# Nanobody variants against a DUF5655 domain-containing protein

This site on a DUF5655 domain-containing protein from Oscillospiraceae mixes nonpolar helical surface with flexible loops and side chains of both charges. A binder has to exclude water from the nonpolar parts without leaving buried polar groups unpaired. All structures and effects on binding described here come from a computational model, not from measurement.

Target sequence: MTKSLESLRLAEAFFAERPELLSTVRAFLTEAWERWPETEVVTQKSQVTLRGPRPFCALSTHIRFPRMPGPCYVTLSLFLPRSLPDLRGGMAVEPYPGRWANHLPLFHPADLDTQLWGWVAEAQAFRNIKT

Starting nanobody: QLQLVESGGGLVQAGGSLRLSCTASGSAFQIGWFRQGPGKEREFVAVILIRSGNTYYVDSVKGRFTISRDNAKNTLYLQMNSLKSEDTAVYYCAAKGYDGNGKGYWGKGTRVTVSS

The two are predicted to dock like this:
């Protein structure tokens, strides 16, 4: 049908073996599209990537945090020129100088608070206003 | 083509206040501020999403800076209070328009210097 419906179907299929994560994934994608309607959601082999047109964040299940309880979270990765000071038990890595991947766990739609959307907005602006 | 013109920069003492303005020549779906301090990379400061009015700030300025907009004048403001020396930078207005290309537009910048 529409491009958005197919993108959502593919993203949900990516998480099909972890159906307990779907409410959080749907909430994140819906709220991101509401804020940035032109966002492209691309399902890849290891992650679901948000682009507008450049990648600014991703959802995955493969990144694990040793001190975090259980497998009941989706990992949000935020692409920023800096590490975030508090990743809610997650971790930040700098794969290239000045390019940080900030990984944090999302357990529930309630985790999608004002602070988190501020971080997402910074990543979106950094990646997609910078020429 | 979207044109952005900043104004309001200057010299101010630490603890003081300053208001930056950015006049846009056309419509944007998001518009905001970045800054570049001496010897540093350009960093995000704040953005407003035009349709919703939602605002977002980098943590280091939250509570001190306020982004706002005058729709009638197509002008964006950044009210900067409780200024610190680390706020010294060239401040750029930046926008993403509706031209369908995802292209970012930038002003020439306005210098803010915070002295102790």
């Amino acid at each position: 049908m529409t491009k958005s419906l197919e993108s959502l179907r593919l993203a949900e299929a990516f998480f099909a073996e972890r159906p307990e994560l779907l409410s959080t994934v749907r909430a994140f994608l819906t709220e991101a599209w509401e804020r940035w309607p032109e966002t492209e959601v691309v399902t890849q082999k290891s992650q679901v990537t948000l682009r507008g047109p450049r990648p600014f964040c991703a959802l995955s299940t493969h990144i694990r945090f040793p001190r975090m309880p259980g497998p009941c979270y989706v990992t949000l990765s935020l692409f920023l020129p800096r590490s975030l000071p508090d990743l809610r038990g997650g971790m930040a890595v700098e794969p290239y100088p000045g390019r940080w991947a900030n990984h944090l766990p999302l357990f529930h739609p309630a985790d999608l608070d004002t602070q988190l959307w501020g971080w997402v907005a910074e990543a979106q602006a950094f990646r997609n206003i910078k020429t | 083509q979207l044109q952005l013109v900043e104004s309001g920069g200057g010299l101010v003492q630490a603890g003081g206040s300053l208001r930056l303005s950015c006049t846009a020549s056309g419509s944007a779906f998001q518009i905001g501020w970045f800054r570049q301090g001496p010897g540093k990379e350009r960093e995000f400061v704040a953005v407003i999403l035009i349709r919703s009015g939602n605002t977002y700030y980098v943590d280091s300025v939250k509570g001190r800076f306020t982004i706002s907009r005058d729709n009638a004048k197509n002008t964006l403001y950044l009210q900067m209070n409780s200024l610190k020396s680390e706020d010294t930078a060239v401040y750029y207005c930046a926008a993403k328009g509706y031209d369908g290309n995802g292209k970012g537009y930038w002003g020439k910048g306005t210098r803010v210097t915070v002295s102790s």

Numbering is sequential along each chain and follows no antibody scheme. Each step mutates the best design so far and is compared with it.

## The edge of CDR2 and the tip of CDR3

The first step changes Y to F at position 56, just after CDR2, and predicted binding is far weaker. Binder Y56 lies against target W117, G118 and A121 and hydrogen-bonds to target R35. With phenylalanine, the nanobody cannot be placed reliably. Only a hydroxyl is removed, which suggests that its hydrogen bond matters, and Y56 stays.

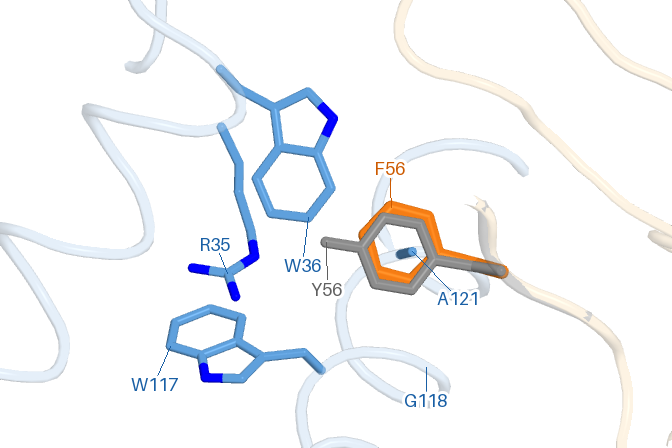
Y to F at position 56, laid onto the earlier pose, with the old side chain gray, the new one orange and target R35, W36, W117, G118 and A121 blue. In every panel, a dashed line is a polar contact in that particular model; the text counts only contacts that most of the models share.

Mutating G to P at position 100, in CDR3, raises computed binding and is carried forward. The glycine has no stable contact, and the proline only grazes target P53. Elsewhere, binder F29 settles against target W36 and P37, while binder K96 loses its hydrogen bond to the backbone of target G52. Proline restricts the backbone, so the gain may come from loop shape.

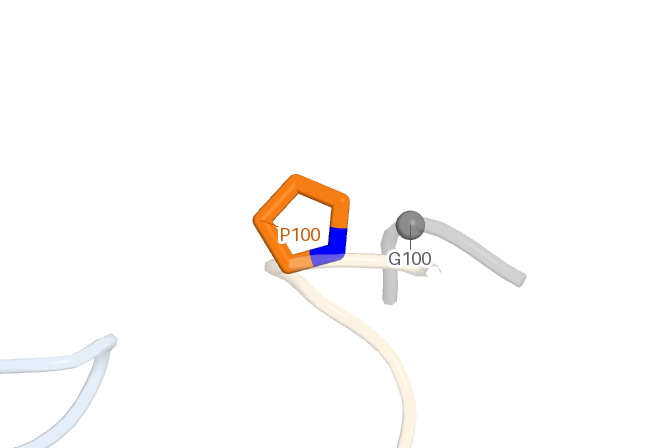
G to P at position 100, with the old binder laid onto the new pose and no target residue near enough to draw.

With N to F at position 101, computed binding drops sharply. The asparagine lightly touches target P53, whereas the variant has no dependable placement and is set aside. A bulky nonpolar ring may be a poor match for the charged surface nearby.

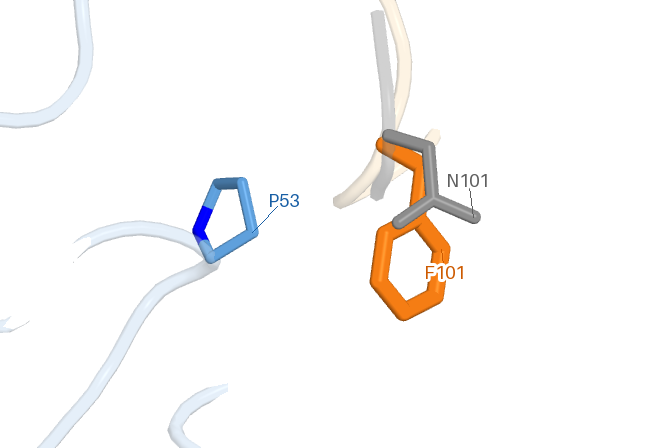
N to F at position 101, with target P53.

The next step, Y to R at position 56, is far inferior by the score. No reliable complex emerges, so tyrosine is again retained. Arginine can donate hydrogen bonds but presumably cannot reproduce the ring's fit on the target helix. Together with the phenylalanine result, this suggests that the position needs both ring and hydroxyl.

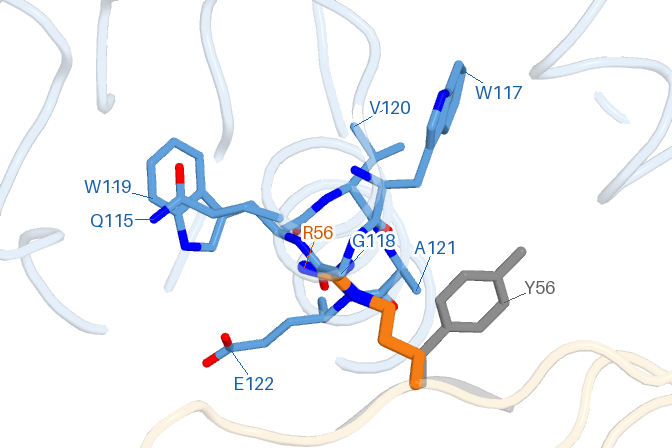
Y to R at position 56, laid onto the earlier pose, with target Q115 and W117 through E122.

Changing N to R at position 101 makes predicted binding much stronger, and the variant becomes the best design so far. A glancing contact with target P53 gives way to a salt bridge with target E40. Binder K96 also comes to rest on target P53 and N128, and binder P100 on target E38. The long, positive side chain plausibly anchors the loop so that its neighbours can pack.

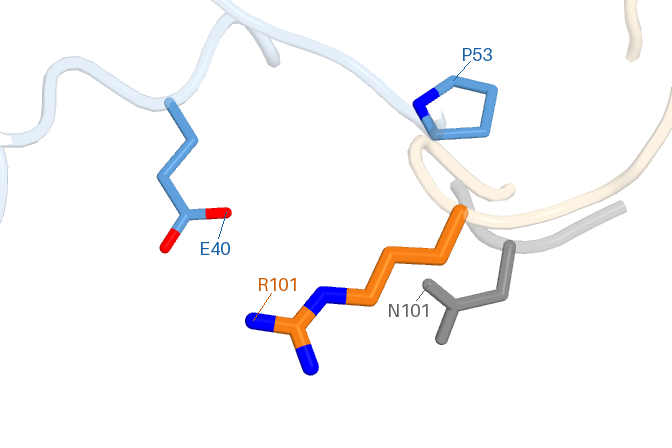
N to R at position 101, with target E40 and P53.

D to G at position 99 is predicted to be harmless but brings no benefit, and it is not kept. The aspartate has no steady partner, while the glycine backbone hydrogen-bonds to target E38. Binder P100 shifts from target E38 to E40, so the loop appears to exchange contacts of similar worth.

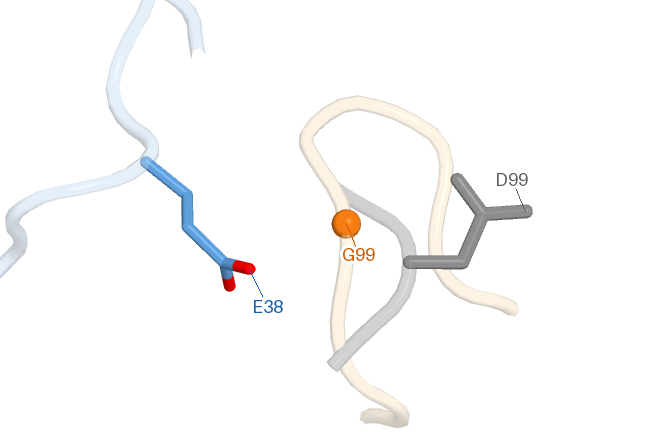
D to G at position 99, with target E38.

## CDR2 and the length of CDR3

After N to Q at position 54, in CDR2, computed binding is essentially unchanged, and the asparagine remains. Either amide merely brushes target R35, and the extra methylene finds no new interaction.

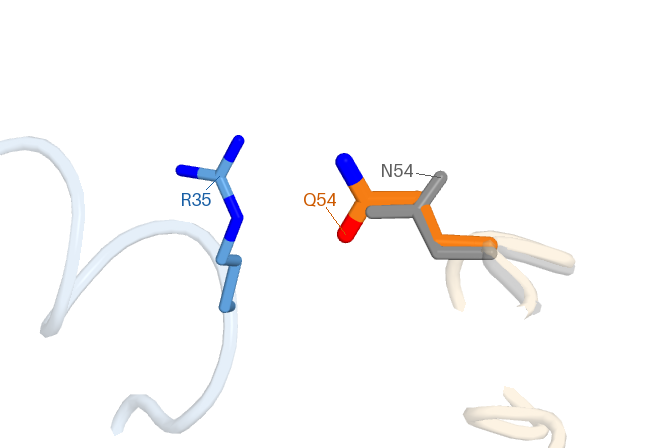
N to Q at position 54, with target R35.

A to V at position 95, at the base of CDR3, is predicted to be very harmful and is dropped. The alanine's faint contact with target I129 disappears, binder A94 packs there instead, and binder W106 loses target T131. These small shifts hardly explain so large a loss, although the branched side chain may crowd the loop's base.

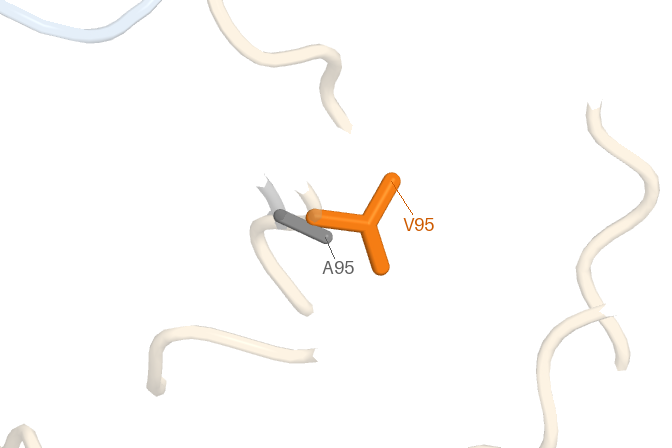
A to V at position 95, with no target residue near enough to draw.

Mutating R to H at position 101 weakens predicted binding, so arginine stays. The salt bridge to target E40 is replaced by a slight touch on target P53, and binder K96 loses its packing on target P53 and N128. A new hydrogen bond from binder D59 to target W119 does not make up the difference. Histidine is shorter and mostly neutral, which supports a need for reach and charge here.

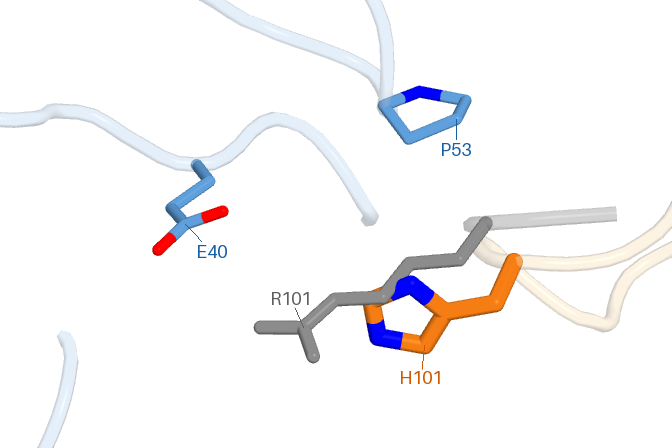
R to H at position 101, with target E40 and P53.

## CDR1 and CDR2

This step combines F to S at position 29 with N to R at position 54. Computed binding goes up, and both mutations are carried forward. In CDR1, phenylalanine's packing on target W36 and P37 is replaced by serine's marginal contact with target E38. Binder R54 forms a salt bridge with target E34 and lies along target R35, which the asparagine only grazed. This brings like charges together, and binder R101 also now sits near target R51. The salt bridge is a plausible source of the gain, but neither mutation is tested alone.

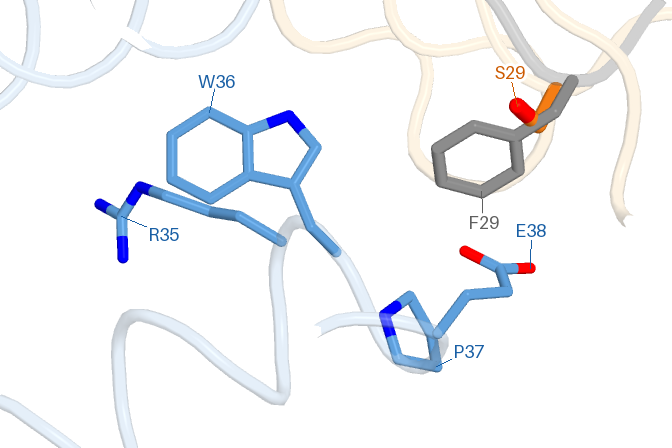
F to S at position 29, with target R35, W36, P37 and E38.

## The end of CDR3 and the target's C-terminus

G to W at position 104 is inferior by the score and is not adopted. The glycine skims target N128, I129 and T131, whereas tryptophan packs against target A125 and N128 and hydrogen-bonds to the A125 backbone. Binder E41 and D59 gain salt bridges to target R99 and R82, respectively. However, binder Q30 loses target I129, binder F34 loses target F126, and binder W106 loses its hydrogen bond to the I129 backbone. The large ring may shift the nanobody away from more valuable contacts.

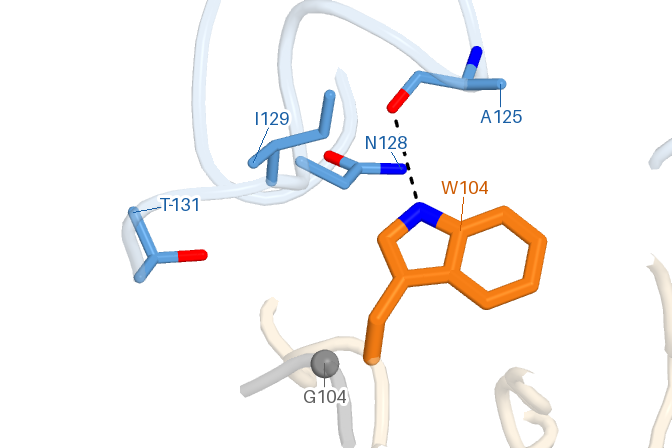
G to W at position 104, with target A125, N128, I129 and T131.

Y to W at position 105 leaves predicted binding about level, and the tyrosine is retained. Both rings scarcely reach target I129, so the added surface seems to go unused.

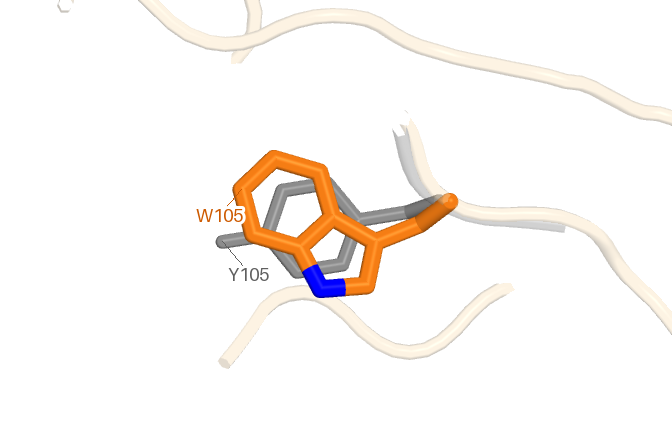
Y to W at position 105, with no target residue near enough to draw.

## The loops around target E38

Pairing S to H at position 29 with P to Y at position 100 lowers computed binding, and neither is kept. Binder H29 rests on target W36, in place of serine's light contact with E38. Where proline packs only against target E38, tyrosine also covers E40, G52 and P53 and hydrogen-bonds to E40 and the R51 backbone. Binder Q30 gains a hydrogen bond to target W36, while binder K96 leaves target P53. The richer contacts do not explain the decline, though lost proline rigidity may contribute.

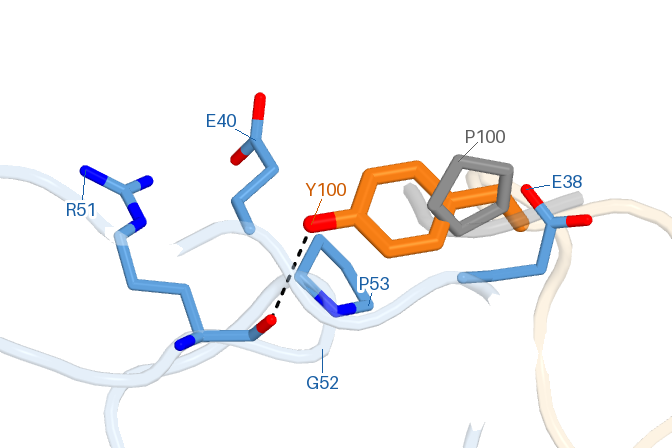
P to Y at position 100, with target E38, E40, R51, G52 and P53.

When P to E at position 100 accompanies Y to S at position 105, predicted binding is weaker, and the pair is discarded. Serine, like tyrosine, hardly meets target I129. Glutamate gives up proline's packing on target E38, and binder R101 loses its salt bridge to target E40. Binder K96 trades target P53 for a salt bridge with E38, and binder Q30 gains a hydrogen bond to target W36. An acid near these target glutamates may displace the loop, but its effect is not isolated.

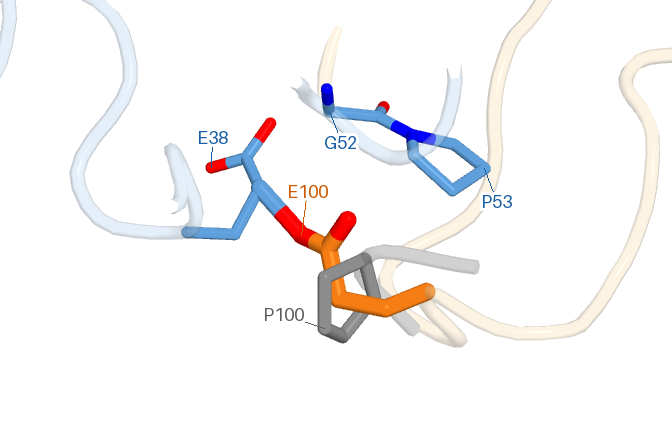
P to E at position 100, with target E38, G52 and P53.

In CDR2, L to R at position 49 together with R to H at position 54 is predicted to be harmful and is not retained. Leucine lies against target R35 and W36. Arginine keeps the W36 contact, hydrogen-bonds to the R35 backbone and pairs with target E38, while binder Y56 also gains contact with W36. Histidine, however, loses the salt bridge to target E34 and only brushes R35. That loss may outweigh the gains, although either mutation could be responsible.

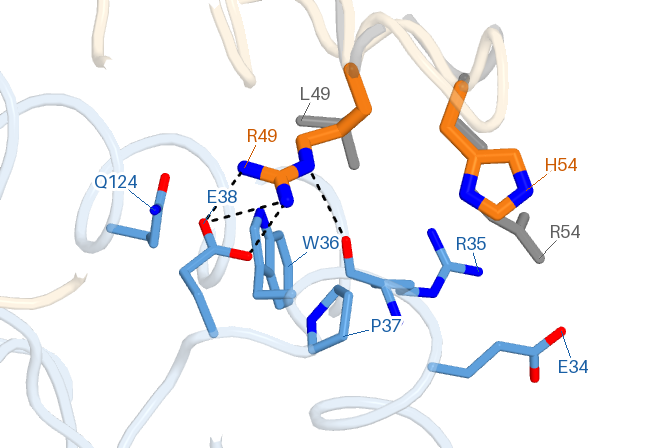
L to R at position 49 and R to H at position 54, with target E34 through E38 and Q124.

## The whole interface

The best design overall carries F to S at position 29, N to R at position 54, G to P at position 100 and N to R at position 101. Its predicted binding is far stronger than that of the starting nanobody, and its interface is modelled with confidence.

Final sequence: QLQLVESGGGLVQAGGSLRLSCTASGSASQIGWFRQGPGKEREFVAVILIRSGRTYYVDSVKGRFTISRDNAKNTLYLQMNSLKSEDTAVYYCAAKGYDPRGKGYWGKGTRVTVSS

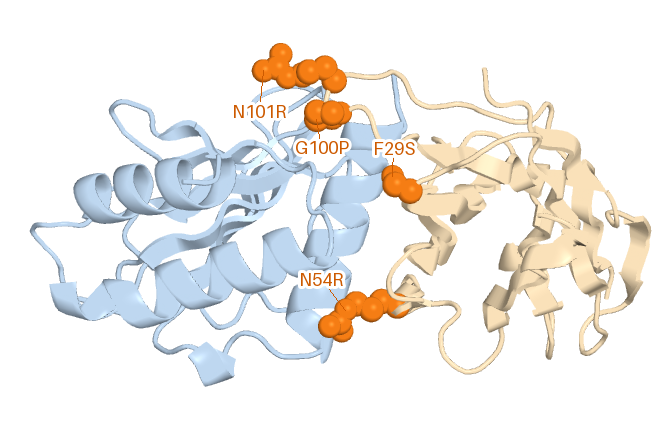
The final complex, with the target pale blue, the binder pale orange and side chains that differ from the start as orange spheres.

The predictions favor a binder that covers the target's C-terminal helix and tail with aromatic and nonpolar groups. Binder F34 and F44 meet around target A125, while Q30, A94 and W106 gather at target I129. Position 56 calls for tyrosine, whose ring lies on the helix while its hydroxyl reaches target R35. Nearby, binder L49 covers target R35 and W36.

Around this core, the predictions favor long, positive side chains facing target glutamates. The clearest case is binder R101 with target E40, while binder R54 with target E34 is supported only by paired mutations. Proline is preferred at position 100, probably for the shape it gives CDR3.

The computed results argue against replacing Y56 or R101, against adding bulk at positions 95 and 104 and, less certainly, against tyrosine or glutamate at position 100. Extra contacts are a poor guide in themselves, since several variants gain them and still lose predicted binding.